# Designing a minibinder for Streptomyces 3-hydroxybutyryl-CoA epimerase

The target is 3-hydroxybutyryl-CoA epimerase from Streptomyces, possibly a single domain of it.

Target sequence: MSAREPFVVTVCAACDRTAYPPRAACAGCWASDWRQVVVAEGVLDNVTILRRVAGVAELRDVALGVVRLDSGNRVIARIKGHPALGSAVTLSLDEGAVLARPSKNKIKKWWKGA

Starting binder: SERAREKAHLILYAFGLVRPGEGYTIEQEAEDKELRTVLNIVRSDLRRNGFEENKDYVLRARRRGKKWIITLQKIRN

Predicted starting complex, target first:
Amino acid sequence: MSAREPFVVTVCAACDRTAYPPRAACAGCWASDWRQVVVAEGVLDNVTILRRVAGVAELRDVALGVVRLDSGNRVIARIKGHPALGSAVTLSLDEGAVLARPSKNKIKKWWKGA
Amino acid sequence: SERAREKAHLILYAFGLVRPGEGYTIEQEAEDKELRTVLNIVRSDLRRNGFEENKDYVLRARRRGKKWIITLQKIRN
């Protein structure tokens, strides 16, 4: 009945570098002050199927992918549905795992060159 | 390279999903040089975190057409 939890990253209060998962110290400036920022969307890059081998009881075939955030950071997520590479995906947190689904609307984030 | 680190991160992420005695396979498109870099990053990161190849895990890669089949098996201790 409840909505999925929002996907939240931490952003260094000193230098604005984004981190996920959370870190004690910023990788860029070593400060330890962080703020939380909700990230609702990203761009799907690189999808692969994790296939089980003998001895794996819990792990079924799982689609994993890399999602590129506007911050430039990349987050690994479980992929639901069949979003196209380069398409916009909606991010949420499901039982501690990042989940990415095709964005409800049309494919967005063409290219942002110039 | 960023692409090699990204591919290594996928393998390392999957490493955390698997229990000792379990294993997994991931397919990746990569040139031979890029694959070597990916596997070196994986091995280095696992060693840094206390996992020794052939004692705590086995990592193999086999070419299949244009893709590499990467298999990682955690050793039961």

All structures and binding outcomes here are computed predictions, with no experiments behind them.

## G23V+E27M

Which is predicted to bind more tightly, G23V+E27M or the starting binder? Neither; they look equivalent. Binder Val23 keeps the glycine's backbone hydrogen bond with target Val53 and adds side-chain packing there. Met27 trades a hydrogen bond to target Thr48 for backbone pairing with Ile49, while binder Ile26 loses Thr48. Gains and losses may cancel, and the starting binder remains the parent sequence.

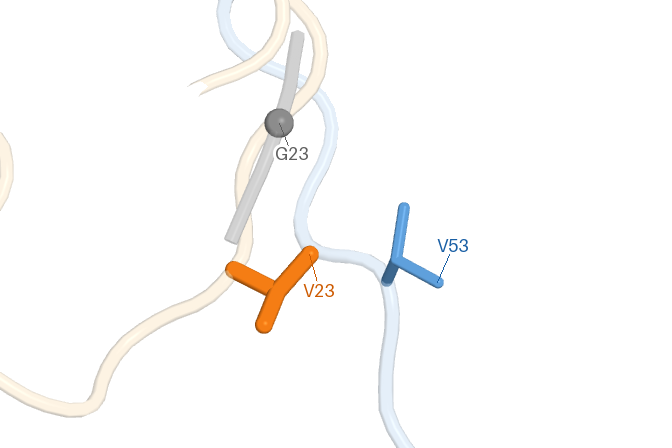
G23V beside target Val53, with the old binder overlaid on the new pose: old side chain gray, new one orange, target residues blue. Each close-up shows one of several predicted models, with close polar atoms joined by dashes; the text counts only contacts that most of the models share.

## E6R+E22K

Does E6R+E22K lose predicted affinity? Yes, a great deal. The mutant has no reliable docked structure. Binder Glu6, on the first helix, had packed against target Val66 and formed a salt bridge with Arg74, whereas Glu22 had no lasting contact. An arginine facing Arg74 could be repelled, though either charge reversal may be responsible.

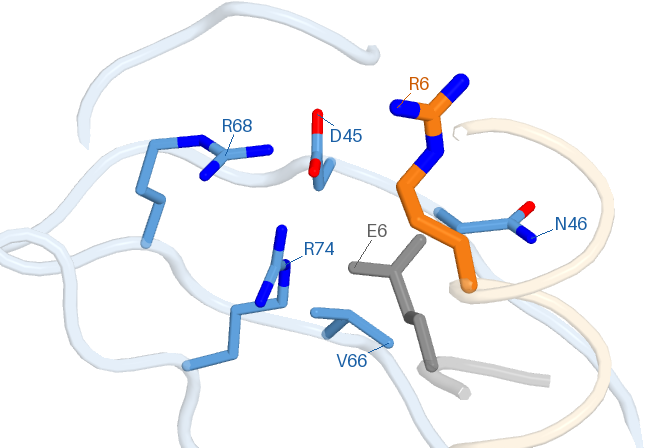
E6R with target Asp45, Asn46, Val66, Arg68 and Arg74.

## Y24F

Is Y24F expected to be a better binder than the parent sequence? Yes. On the binder's first strand, Tyr24 touched only target Leu50, while Phe24 also lies against Arg52. The tyrosine hydroxyl had no target partner in this pose, so removing it may let the ring settle against the arginine's hydrocarbon stem. Y24F is carried forward.

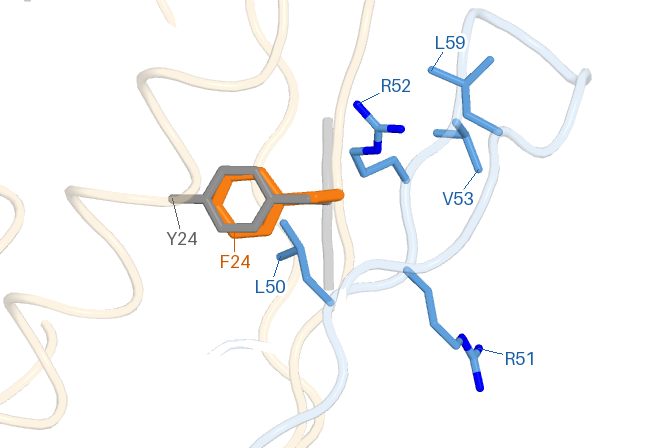
Y24F with target Leu50, Arg51, Arg52, Val53 and Leu59.

## E2M+T25S

Does E2M+T25S help or hurt predicted binding? It helps. In the binder's N-terminal loop, Glu2 had no stable contact, but Met2 reaches target Asn46 and Val66. Ser25 keeps the threonine's backbone hydrogen bond with target Arg51, and binder Glu6 no longer sits near the like charge of target Asp45. The methionine's packing is a plausible explanation, but neither substitution is tested alone. Both join the parent sequence.

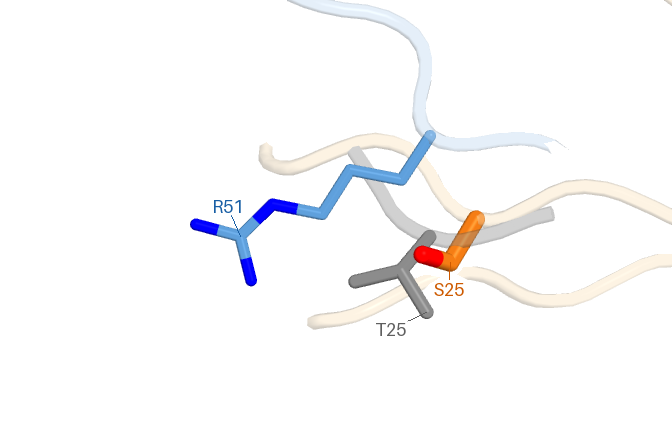
T25S beside target Arg51.

## E22A

What should E22A do to complex formation? It is predicted to disfavor it strongly. In this parent sequence, binder Glu22 rests against Ala54 in a target loop. Ala22 only grazes Gly55, and binder Phe24 loses target Arg52. The longer side chain may help seat this end of the strand in this background, so Glu22 stays.

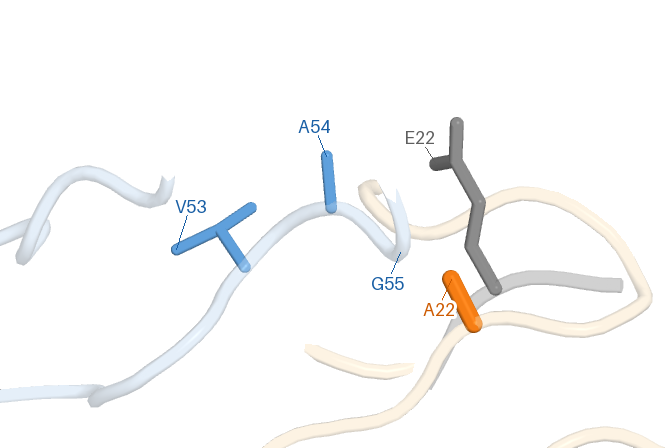
E22A with target Val53, Ala54 and Gly55.

## F24Y

Which binds more tightly in the prediction, F24Y or the parent sequence? The F24Y mutant. The restored Tyr24 keeps target Leu50 and Arg52, adds Arg51 and Leu59, and hydrogen-bonds to the backbone of Arg60. Binder Glu22 moves from target Ala54 to Val56, and binder His9 gains target Ile76.

This reverses the earlier preference for phenylalanine. With Met2 and Ser25 present, the hydroxyl has a partner, which suggests its value depends on how the strand sits. The parent sequence is now the starting binder plus E2M+T25S.

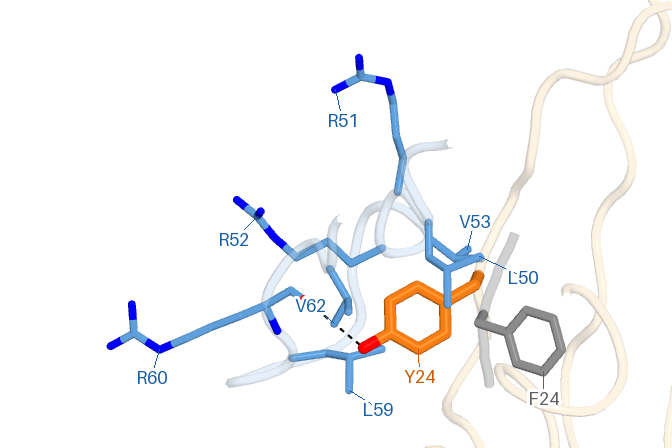
F24Y with target Leu50, Arg52, Leu59, Arg60 and their neighbors.

## E6M+Y24F

Is affinity expected to fall with E6M+Y24F? Yes, sharply. Binder Met6 touches target Val66 and Arg74 but cannot form the salt bridge. Phe24 gives up the hydrogen bond to target Arg60 and the packing on Arg51 and Leu59. The binder shifts, and its Met2 leaves target Asn46 and Val66. Both ends of the interface lose a polar anchor, and either loss could matter.

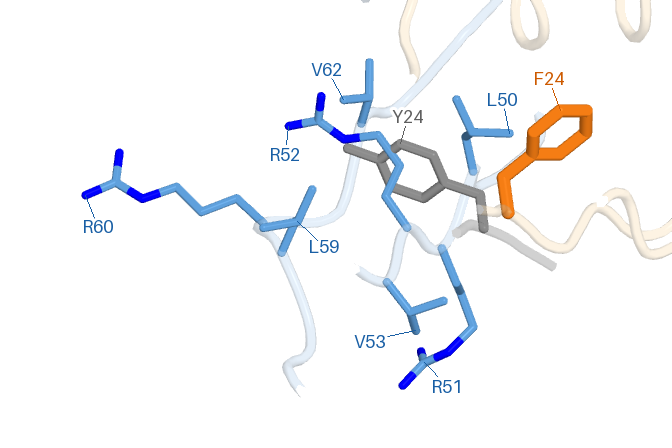
Y24F with target Leu50, Arg52, Leu59, Arg60 and their neighbors.

## E6M+E22A

Does E6M+E22A make a better predicted binder? No, it is on par with the parent sequence. Binder Met6 loses the salt bridge and settles against target Asp45, Asn46 and Val66, while Met2 loses its hold. Ala22 gives up target Val56 and just brushes Leu59. Binder Leu10 gains target Asn46, Val47 and Gly65, which may compensate, although the contacts do not fully explain why E22A is now tolerated. The parent sequence is unchanged.

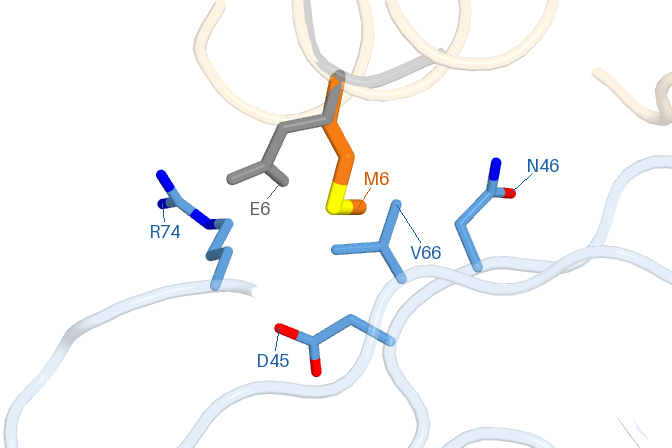
E6M with target Asp45, Asn46, Val66 and Arg74, the old binder overlaid on the new pose.

## L10F+G21V

Is L10F+G21V predicted to help or hurt? It hurts badly. Binder Leu10 fits against target Thr48, Leu64 and Ile76, and Phe10 spreads further onto Val47, Gly65 and Val66. Val21 loses the glycine's faint touch on target Val56. The binder repositions, gaining a salt bridge from its Glu27 to target Arg51, but its Glu6 loses Val66 and its His9 loses Ile76. Either bulkier side chain might force the move, and the extra contacts do not make up for it.

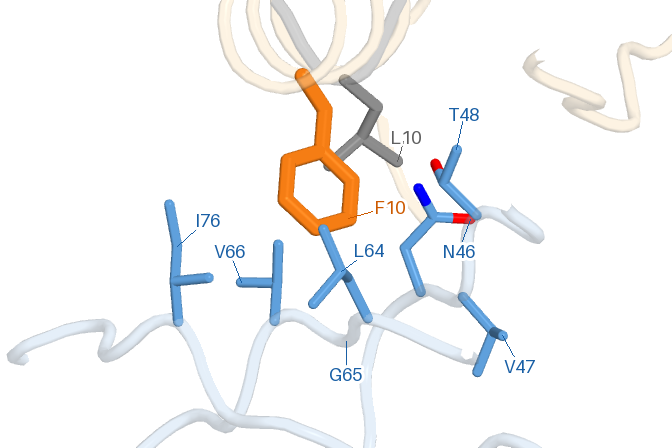
L10F with target Thr48, Leu64, Val66, Ile76 and their neighbors, the old binder overlaid on the new pose.

## M2Q+E22I

How does M2Q+E22I affect complex formation? The complex is predicted to be much less favorable. Binder Met2 had covered target Asn46 and Val66, and Glu22 had lain against Val56 and Leu59. Neither replacement finds a lasting contact. The pose changes, bringing binder Glu6 back near the negative charge of target Asp45. Polar glutamine may suit Val66 poorly, but its effect cannot be separated from the isoleucine's.

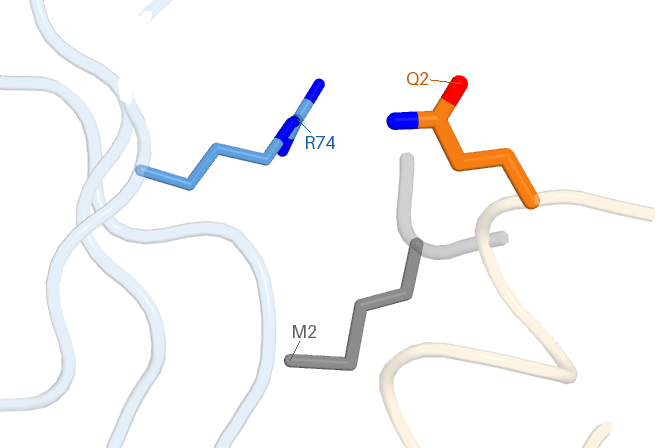
M2Q with target Arg74, the old binder overlaid on the new pose.

## Y13F+Y24M

Between Y13F+Y24M and the parent sequence, which has the tighter modelled binding? The parent sequence, by a wide margin. On the helix, binder Phe13 keeps target Leu64 and Ile76 and adds Ala77, Arg78 and Ala97. Met24, however, retains only target Leu50, losing the tyrosine's broad packing and its hydrogen bond to Arg60. The missing ring is the likelier cause, though Y13F is not cleared.

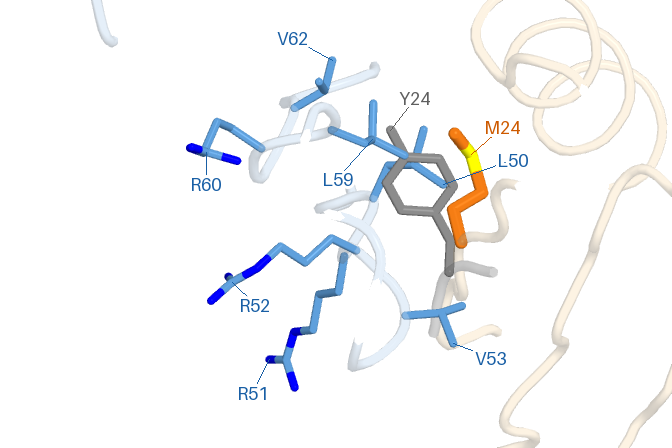
Y24M with target Leu50, Arg52, Leu59, Arg60 and their neighbors.

## L10F+E22G

Does L10F+E22G cost predicted affinity? Yes, heavily. No dependable pose emerges, so there are no new contacts to read. Binder Phe10 may crowd the leucine's place on target Thr48, Leu64 and Ile76. Gly22 removes the side chain that met target Val56 and Leu59, and could also loosen the strand.

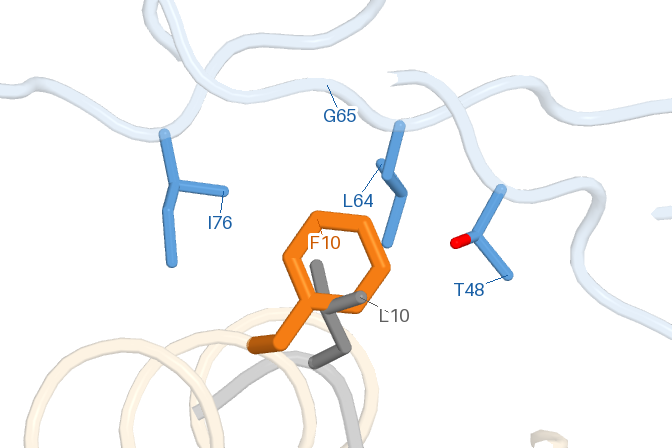
L10F with target Thr48, Leu64, Gly65 and Ile76.

## I26S+E27H

Should I26S+E27H bind better than the parent sequence? No, it is predicted to be a far poorer binder, and its placement on the target is uncertain. Binder Ile26 had packed against target Leu50, while Glu27 only skimmed Thr48. A small polar serine would cover the leucine poorly and is less inclined to form a strand, though His27 may contribute too.

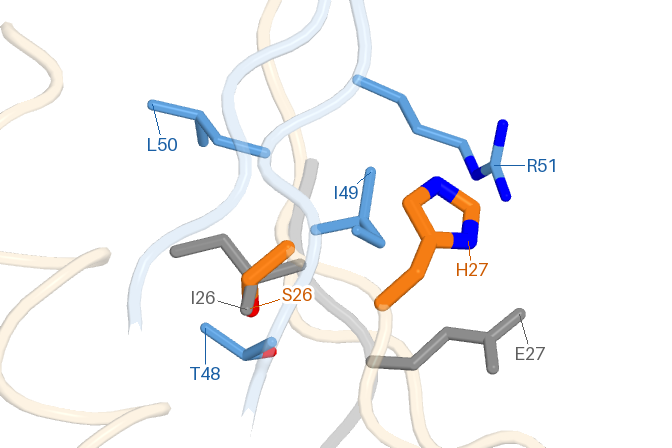
I26S+E27H with target Thr48, Ile49, Leu50 and Arg51.

## L10V+S25Q

In the prediction, does L10V+S25Q help or hurt? Neither. The shorter Val10 keeps target Thr48 and Leu64 but misses Ile76, and binder Val18 picks up target Leu59. Gln25 preserves the hydrogen bond with target Arg51, as one would expect of a bond between backbones. The parent sequence stays.

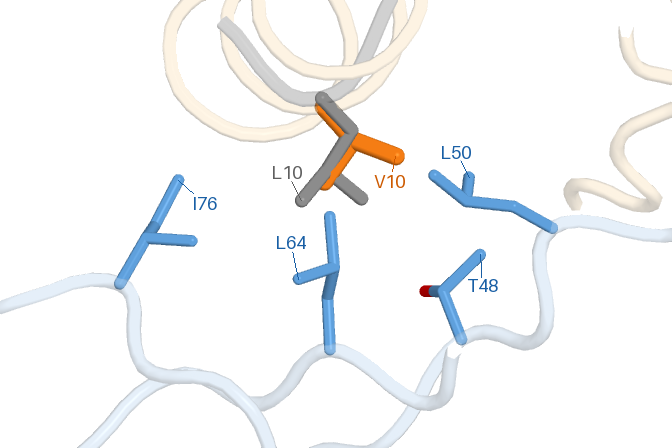
L10V with target Thr48, Leu50, Leu64 and Ile76.

## E6M

What does E6M alone do to complex formation? It is predicted to disfavor it greatly. Binder Met6 lies against target Val66, Arg74 and Ile76, but the salt bridge is gone, and binder Met2 again loses target Asn46 and Val66. Those losses probably matter, yet E6M+E22A shares them without penalty. There Met6 faces Asp45 and Asn46, so the cost may depend on how the helix repacks.

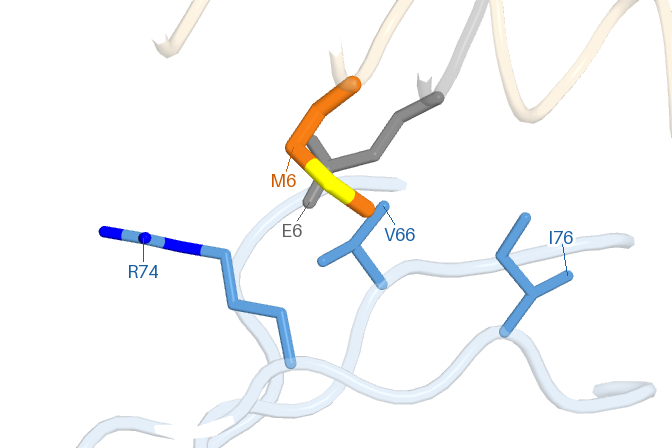
E6M with target Val66, Arg74 and Ile76.

## Q28D

Which is expected to bind more tightly, Q28D or the parent sequence? The parent sequence, by far. Neither Gln28 nor Asp28 holds a contact with the target, yet binder His9 loses target Ile76, Glu22 loses Leu59 and Tyr24 loses Arg51. Aspartate is a poor strand former and might disturb the binder's fold, but the contacts offer no direct explanation.

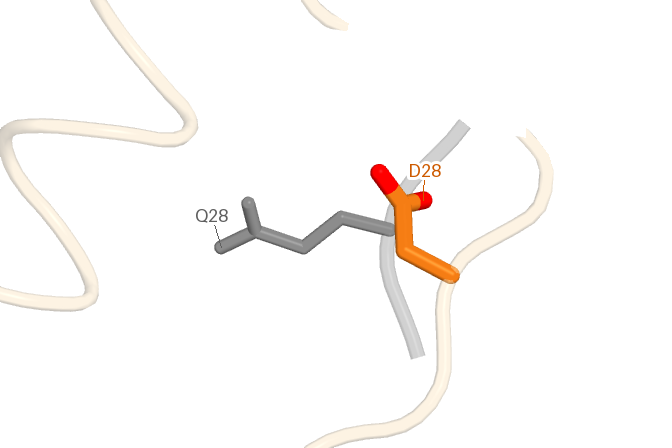
Q28D, with no target residue near enough to draw.

## What this target wants

The best design is the starting binder with E2M+T25S. It is predicted to bind far better than the start, with a confidently modelled interface.

Final binder: SMRAREKAHLILYAFGLVRPGEGYSIEQEAEDKELRTVLNIVRSDLRRNGFEENKDYVLRARRRGKKWIITLQKIRN

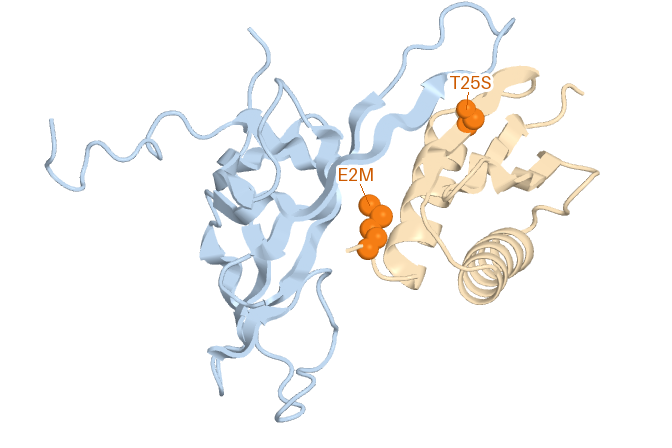
The final complex, with the target pale blue, the binder pale orange and side chains that differ from the start as orange spheres.

The predictions favor a binder strand that pairs with the target's backbone, through binder positions 23 and 25 to target Val53 and Arg51. These side chains have some freedom. Binder position 24 favors an aromatic ring over target Leu50 and Arg52, preferably tyrosine when its hydroxyl can reach the Arg60 backbone. Binder Ala14 and Ile26 supply further nonpolar cover for Leu50, and Glu22 is the safest choice beside target Val56 and Leu59.

On the binder's helix, the predictions favor an aliphatic residue at position 10, with His9 and Tyr13 helping to cover the target's Leu64 and Ile76 patch. They also favor Glu6 opposite target Arg74 and a flexible nonpolar Met2 reaching target Asn46 and Val66.

They argue against Asp28 and, in most backgrounds, against replacing Glu6 or Glu22. Arg6, Phe10, Met24 and Ser26 also look risky, though each appears only alongside another substitution. Positions 6, 22 and 24 all respond differently as the rest of the binder changes, so a predicted preference is worth rechecking in each new parent sequence.